A flat protein surface poses a chemical problem: with no deep pocket to fill, a binder must cover exposed hydrophobic groups while finding partners for the charged and polar groups around them. The site here is a stretch of strands and loops on a putative thiamin/hydroxymethyl pyrimidine-binding YkoF domain protein from Bacillota. The binder is a 69-residue minibinder with two helices.

Target sequence: MAIHLKNYQKKGVNSLLSCEVSLFPLEVVNSDAIINQSLESLKSTGIKHEIGNQSTYLYSESPEQIWNGLQTIYREAAKAGTEFSMVINLSNNT

Starting binder: SLSPGERGERRAARRRMLIGRLRALARVVQRYLERLEKAAGDEEKRARIYKDMRRAVNLMARTVREIEE

Modelled complex:
Amino acid sequence: MAIHLKNYQKKGVNSLLSCEVSLFPLEVVNSDAIINQSLESLKSTGIKHEIGNQSTYLYSESPEQIWNGLQTIYREAAKAGTEFSMVINLSNNT
Amino acid sequence: SLSPGERGERRAARRRMLIGRLRALARVVQRYLERLEKAAGDEEKRARIYKDMRRAVNLMARTVREIEE
Repeated sequence: MAIHLKNYQKKGVNSLLSCEVSLFPLEVVNSDAIINQSLESLKSTGIKHEIGNQSTYLYSESPEQIWNGLQTIYREAAKAGTEFSMVINLSNNT
Repeated sequence: SLSPGERGERRAARRRMLIGRLRALARVVQRYLERLEKAAGDEEKRARIYKDMRRAVNLMARTVREIEE
């Protein structure tokens, strides 16, 4: 049926991926709210994450989950309708 | 476990990635500086810009420390 395997159903086949993302709203009105709301949206995705002072770290054995987590942050931040930058470091070496 | 050569390669790759992060953060700081120019005379807005820019600068400082490790 679905012949490419969903990594979430098997013991990890690949290394645990790590991604560091930092969100920088460039319109400074409500920048903290934009950041906090975007990071809160990760909780509904189920992705393992750690929120730090300057960065948020995403962890998954699935690259698709990393991309979904990043898209979730982007979409939530974009709802404010103001300009922002996302700085992303993704590594497959973990 | 990793061999000495593999550990060396991972350290070098990490440093290249961290340098890339510095370059990206420099662009973010430049964008905030552009906003400061446009906010001349608006001290409340400039204060908010300084706050947000400081966060980017702090991440740059942390990134330099990580490169040195």

All structures are modelled, and every effect comes from comparing predicted interfaces, with nothing measured in the laboratory. Each variant adds substitutions to the baseline, the best design up to that point, and is judged against it.

## Variant 1: K45R, L59F

Both substitutions lie in binder helix 2. The starting design has no reliable pose, so Lys45 and Leu59 have no assignable contacts. The predicted effect is positive, and this variant becomes the baseline. Arg45 forms a salt bridge with the target's Glu27, while Phe59 rests against its Gln54 and Ser55. A charge pair and a broad ring may anchor separate parts of the helix, though their shares cannot be told apart.

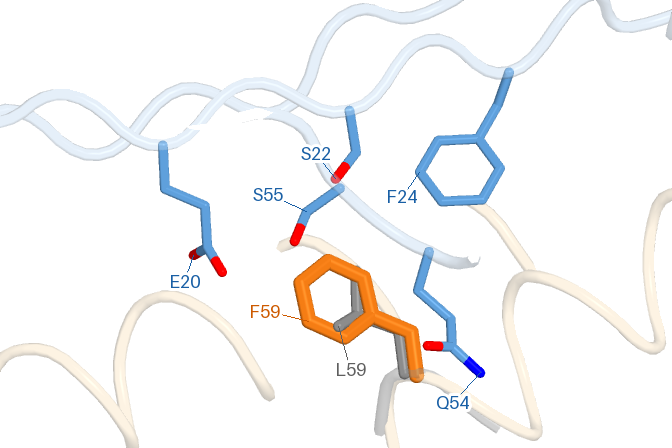
L59F beside target Phe24, Gln54 and Ser55, with the old side chain gray, the new one orange and target residues blue. The close-ups each come from a single predicted structure, whose polar contacts are dashed; the text goes by what most predictions agree on, which may be fewer bonds.

## Variant 2: R35N

Arg35, in binder helix 1, makes salt bridges with the target's Glu27 and Glu83. Replacing it is predicted to be neutral, and the baseline stays. Asn35 hydrogen bonds to the backbone of target Leu26, which may offset the lost charge pairs.

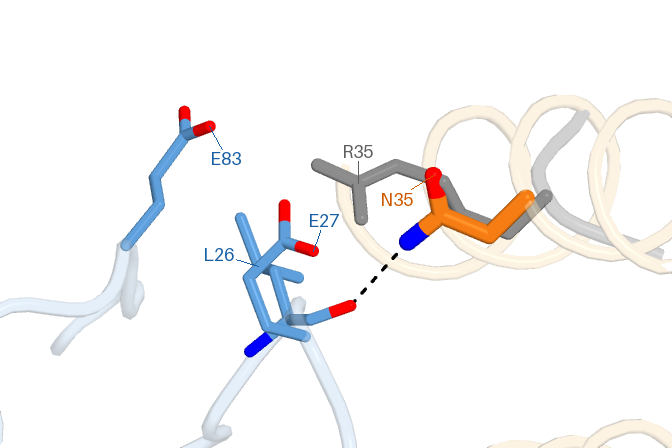
R35N with target Leu26, Glu27 and Glu83.

## Variant 3: L25D

The binder's Leu25, in helix 1, lies against target Phe24. Aspartate brings a large predicted loss and is discarded. The model can no longer place the binder with confidence, probably because a carboxylate is costly to bury against an aromatic ring.

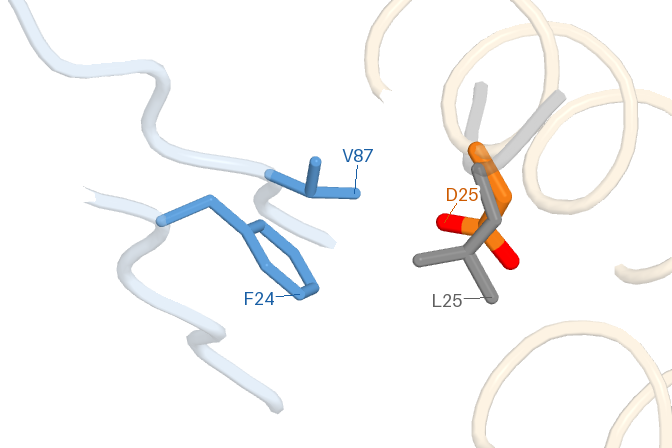
L25D near target Phe24 and Val87.

## Variant 4: D52N

Asp52, in binder helix 2, hydrogen bonds to target Ser31. The swap to its amide gives a predicted gain and is carried forward. Asn52 contacts target Leu26 and hydrogen bonds to the backbone of Val28. Asparagine keeps the size of aspartate but drops the charge and can donate hydrogen bonds, which likely suits a loop flanked by the target's Glu27 and Asp32.

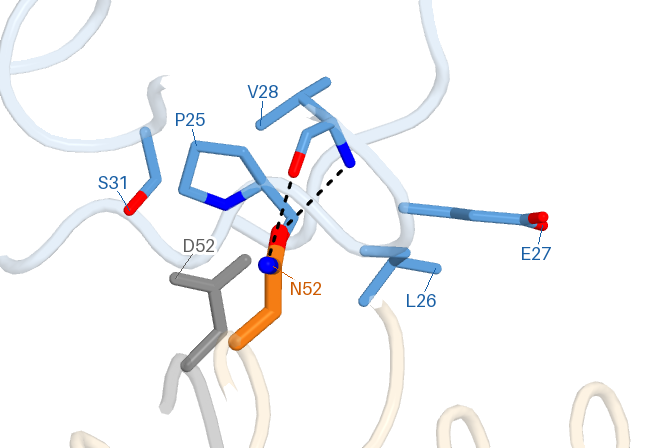
D52N with target Leu26, Val28 and Ser31.

## Variant 5: M17A, R35E

In binder helix 1, Met17 touches target Asn89, and Arg35 lies along Leu26 while pairing with Glu27 and Glu83. Together the substitutions have a negative predicted effect and are not kept. Ala17 has no stable contact, Glu35 only grazes Leu26, and binder Arg45 loses its salt bridge. Since a neutral residue is tolerated at 35, repulsion from the target's glutamates is a plausible cause, although shortening Met17 may contribute.

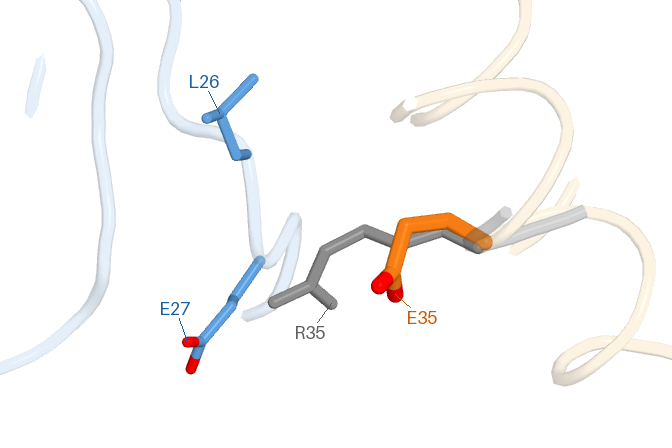
R35E near target Leu26 and Glu27, with the old binder laid onto the new pose.

## Variant 6: M17Q, R45K

These substitutions change the binder's Met17, which touches target Asn89, and Arg45, which pairs with target Glu27. The predicted loss is large, so the baseline stands. Yet Gln17 hydrogen bonds to Asn89 and Lys45 keeps the salt bridge. Some packing against target Glu27, Val29 and Glu83 disappears elsewhere, but the contacts do not explain a loss this size.

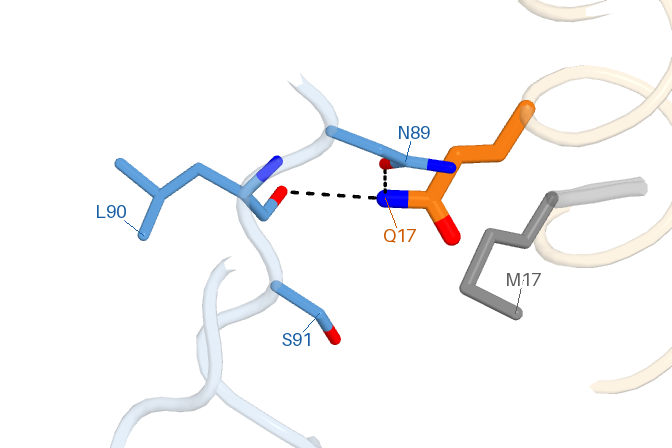
M17Q beside target Asn89, Leu90 and Ser91.

## Variant 7: L25I, Y32V, N52M

Binder Leu25 covers target Phe24, Tyr32 touches Leu26 and bonds to the Pro25 backbone, and Asn52 touches Leu26 and bonds to the Val28 backbone. The predicted effect is strongly negative, and the variant is dropped. No dependable pose remains. Valine and methionine cannot supply those hydrogen bonds, and two β-branched residues may strain helix 1, but no single substitution can be blamed.

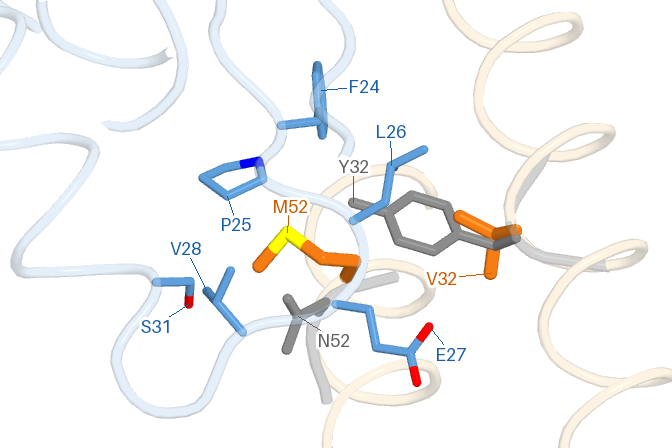
N52M and Y32V around target Phe24, Pro25, Leu26 and Val28.

## Variant 8: R21K, A56S

Arg21 in binder helix 1 pairs with target Glu20, and Ala56 in helix 2 sits against Phe24. The result is a predicted loss, and neither substitution is retained. Lys21 and Ser56 preserve both contacts, leaving the cause unclear. A hydroxyl may suit the aromatic ring less well than a methyl does, or lysine may pair less effectively than arginine.

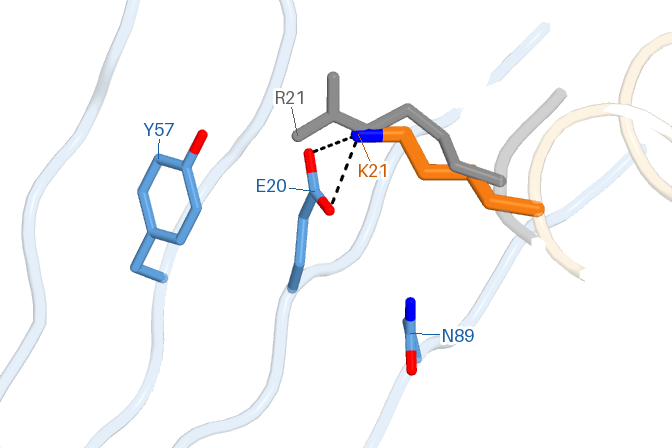
R21K with target Glu20, Tyr57 and Asn89.

## Variant 9: R48H, N52Q, R62Q

In binder helix 2, Arg48 pairs with target Glu27 and lies on Val28 and Val29, Asn52 bonds to the Val28 backbone, and Arg62 brushes Asn53 and Gln54. The predicted effect is negative, leaving the baseline in place. His48 keeps the valine contacts without the salt bridge, Gln52 shifts to target Ser31 and Asp32, and Gln62 hardly reaches Gln54. A looser hold on the loop around Glu27 is the likely cost.

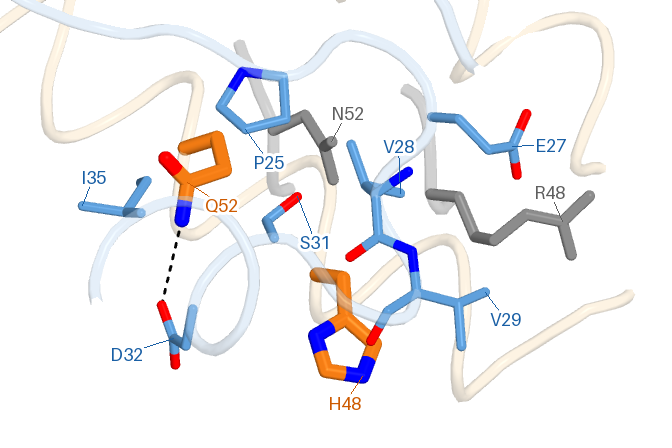
N52Q and R48H with target Glu27, Val28, Val29, Ser31 and Asp32.

## Variant 10: R7E, R23I, R62N

Arg7 and Arg23 in binder helix 1 have no lasting target contact, and Arg62 only skims target Asn53 and Gln54. A predicted gain makes this the new baseline. Glu7 and Ile23 stay out of the interface, whereas Asn62 lies against Gln54 and hydrogen bonds to it. Binder Arg31 also gains bonds to target Ser85 and the Phe84 backbone. The short amide at 62 may fit better than arginine, though the other substitutions could act indirectly.

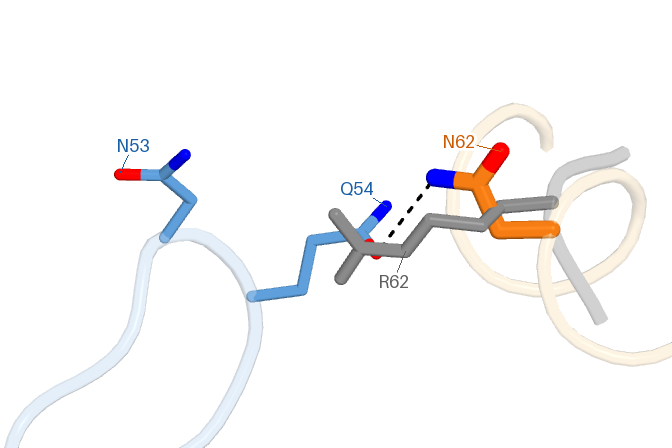
R62N next to target Asn53 and Gln54.

## Variant 11: K51P, A56R

Within binder helix 2, Lys51 grazes target Val29 and Ala56 meets Phe24. This pair produces a large predicted loss and is set aside. Pro51 makes no steady contact. Arg56 still touches Phe24 and bonds to target Gln54, but binder Tyr32 loses its packing on Phe24 and Pro25. Proline probably distorts the helix, and arginine may crowd the space that alanine fits.

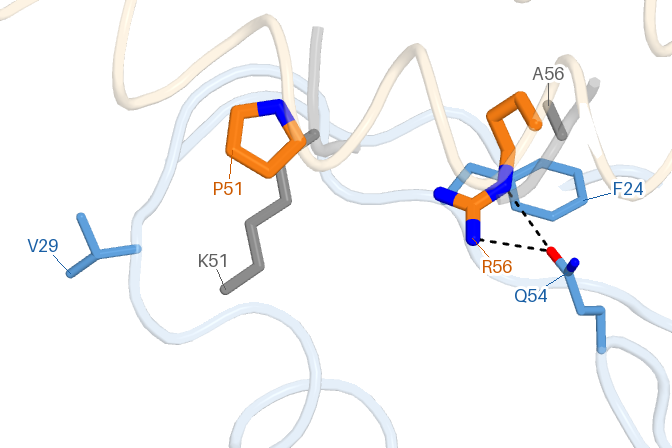
A56R and K51P near target Phe24, Val29 and Gln54.

## Variant 12: A26G, R27F

Neither Ala26 nor Arg27, in binder helix 1, contacts the target consistently. The predicted effect is positive, and both substitutions join the baseline. Gly26 and Phe27 make no steady contacts either, although binder Arg21 gains a hydrogen bond to target Tyr57. A small shift in how the helix sits is possible, but the contacts give no direct explanation.

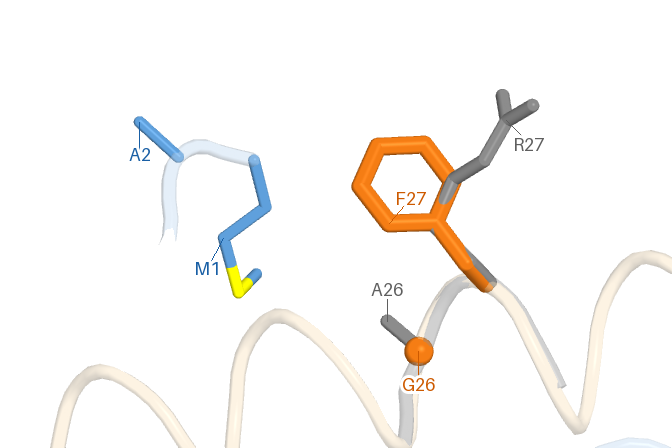
R27F and A26G with target Met1 and Ala2.

## Variant 13: Y50K, E68R

Tyr50 and Glu68 belong to binder helix 2 and have no steady partners on the target. Changing them yields a predicted gain, and the baseline is updated. Lys50 and Arg68 also stay clear of the target, so contacts cannot account for the result. Extra positive charge might complement this acidic site from a distance.

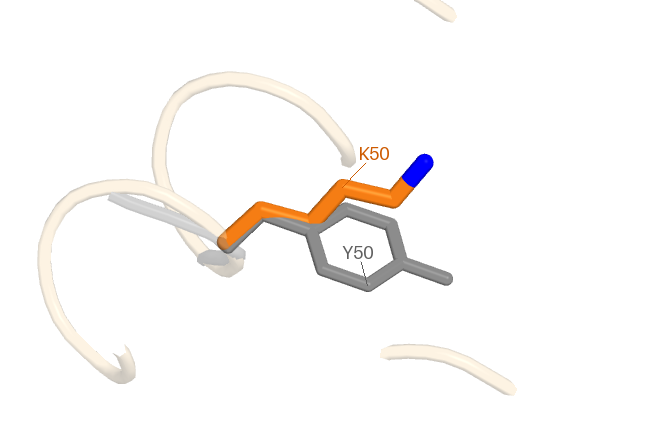
Y50K, with no target residue close enough to be drawn.

## Variant 14: N58A, F59K

The binder's Asn58 lightly touches target Gln54, while Phe59 covers Gln54 and Ser55. The predicted effect is strongly negative, and the baseline is unchanged. Ala58 loses contact, and Lys59 hydrogen bonds to target Ser22, Ser55 and the Gln54 backbone. Binder Arg31 loses its bonds to target Phe84 and Ser85. New polar contacts from a flexible chain seem a poor substitute for the ring, though Ala58 may share the responsibility.

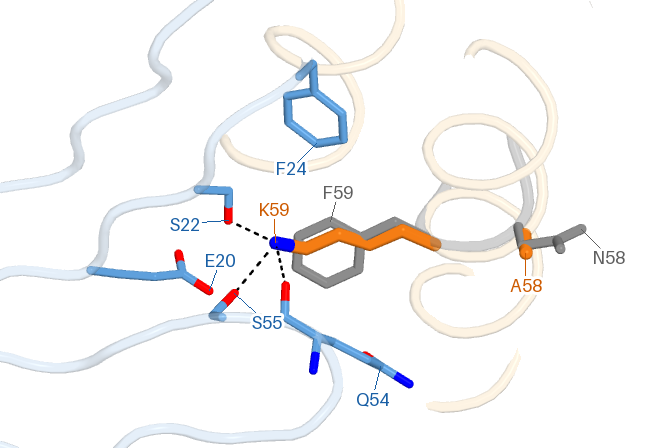
F59K and N58A beside target Ser22, Phe24, Gln54 and Ser55.

## Variant 15: F59T

Here binder Phe59, lying on target Gln54 and Ser55, is replaced alone. A large predicted loss follows, and phenylalanine stays. Thr59 reaches only Gln54, and hydrogen bonds from binder Asn62 to Gln54 and from the Met17 backbone to target Asn89 disappear. Threonine is probably too small to fill the space and support the neighbouring contacts.

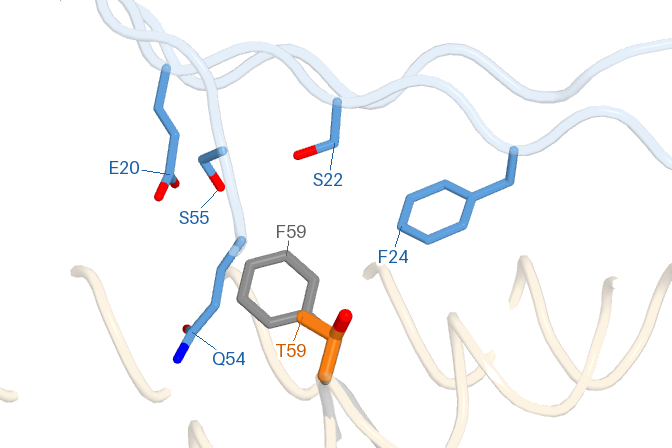
F59T with target Phe24, Gln54 and Ser55.

## Variant 16: R10Y, R14W

Early in binder helix 1, Arg10 has no regular partner and Arg14 just reaches target Tyr57. The aromatic replacements give a predicted loss and are not adopted. Tyr10 meets target Leu5 and Tyr8, and Trp14 meets His4, while binder Arg31 loses its bonds to Phe84 and Ser85. Contacts with the target's N-terminal segment may come at the expense of the main site.

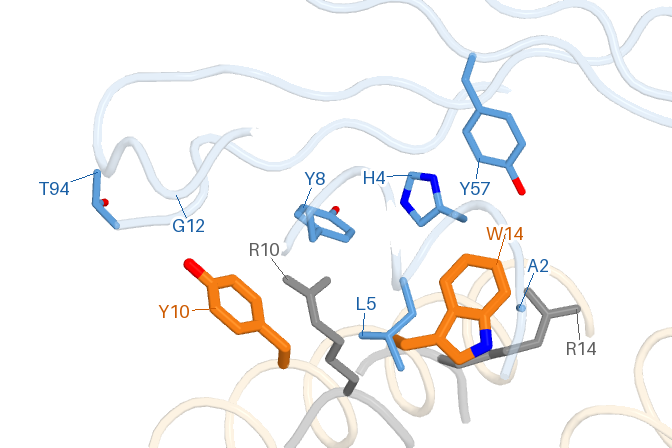
R10Y and R14W near target His4, Leu5, Tyr8 and Tyr57.

## Variant 17: R55Q

Arg55, in binder helix 2, lies against target Phe24 and bonds to the Leu23 backbone. With glutamine the predicted effect is negative, so arginine remains. Gln55 makes only glancing contact with Phe24 and Gln54, and binder Arg31 again loses its bonds to Phe84 and Ser85. Arginine's length likely lets it cover the ring and reach the backbone at once.

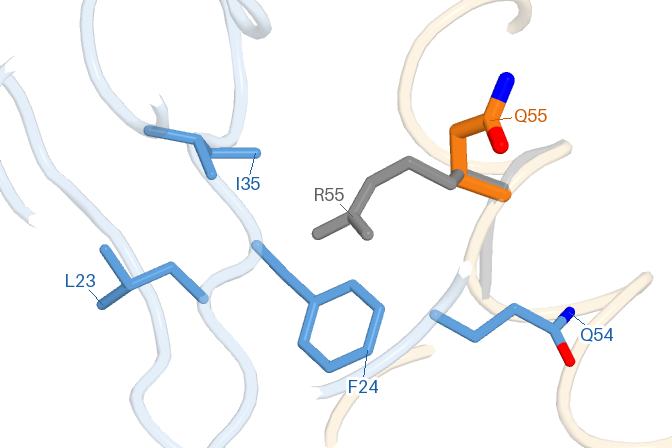
R55Q with target Leu23, Phe24 and Gln54.

## Variant 18: L25K, R48K, N52D

Binder Leu25 rests on target Phe24, Arg48 touches Glu27 and Val29 and bonds to the Glu27 backbone, and Asn52 bonds to Ser31 and the backbones of Leu26 and Val28. The predicted loss is large, and the variant is discarded. The pose becomes uncertain. Charge at 25 and aspartate at 52 were each disfavored earlier, so both may contribute, while the role of Lys48 is unresolved.

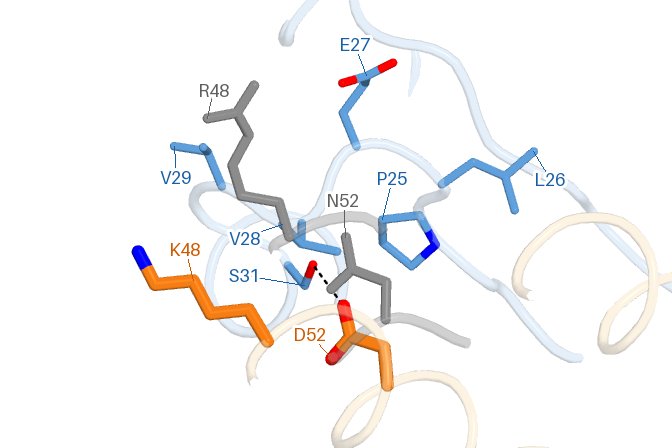
N52D and R48K around target Leu26, Glu27, Val28, Val29 and Ser31.

## Variant 19: R10K, F59W

Binder Arg10 has no stable target contact, and Phe59 sits on target Gln54 and Ser55. The predicted effect is strongly negative, and neither substitution is kept. Lys10 remains unengaged. Trp59 extends onto target Glu20, Ser22 and Phe24 and bonds to Gln54, but binder Val28 loses contact with target Ser85, and Asn52 with Ser31. The larger ring may push the binder out of register despite touching more of the target.

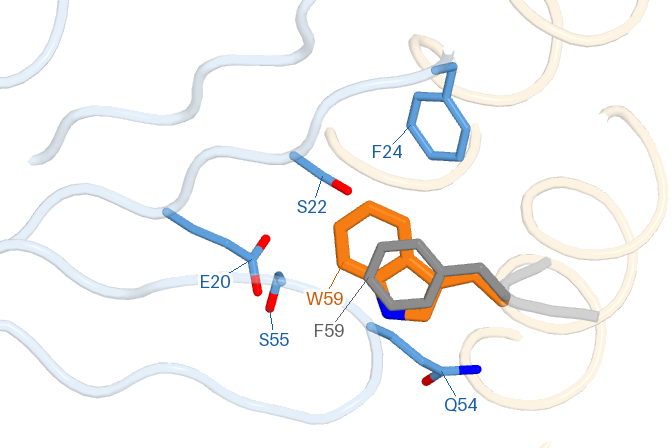
F59W with target Glu20, Ser22, Phe24, Gln54 and Ser55.

## Overall result

The best design is variant 13, which carries R7E, R23I, A26G, R27F, K45R, Y50K, D52N, L59F, R62N and E68R. It shows a large predicted gain over the start, and its interface is modelled with confidence.

Final binder: SLSPGEEGERRAARRRMLIGRLIALGFVVQRYLERLEKAAGDEERRARIKKNMRRAVNFMANTVREIRE

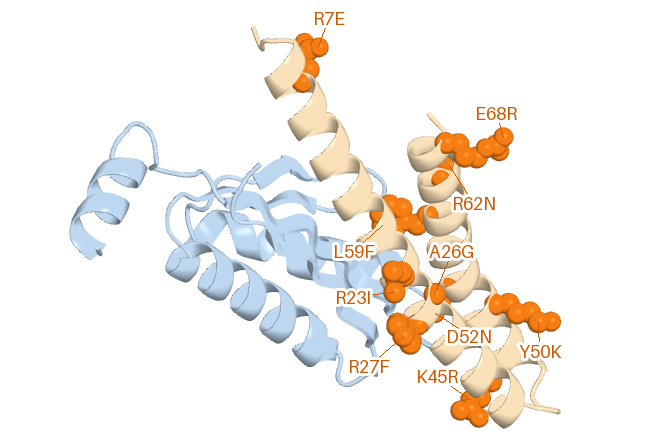
The whole final complex, with the target pale blue, the binder pale orange and side chains that differ from the start as orange spheres.

## What the target wants from a binder

The predictions favor close packing around the target's Phe24, supplied by binder Leu25, Val28, Tyr32, Arg55 and a small Ala56. Beside it, target Gln54 and Ser55 are best served by phenylalanine at binder position 59, with Asn62 adding a hydrogen bond. The loop from target Leu26 to Val29 favors a short, neutral amide at 52 and hydrogen bonds to its backbone. Binder arginines at 21, 31, 35, 45 and 48 meet the target's Glu20, Glu27 and Glu83, although asparagine is tolerated at 35.

Single substitutions argue against an acid at 25 or 52, glutamine at 55 and a small residue at 59. Combined substitutions also caution against lysine or tryptophan at 59, an acid at 35, bulk at 56 and proline within helix 2. Throughout, the predictions favor side chains that fit the existing pose over those that merely add contacts.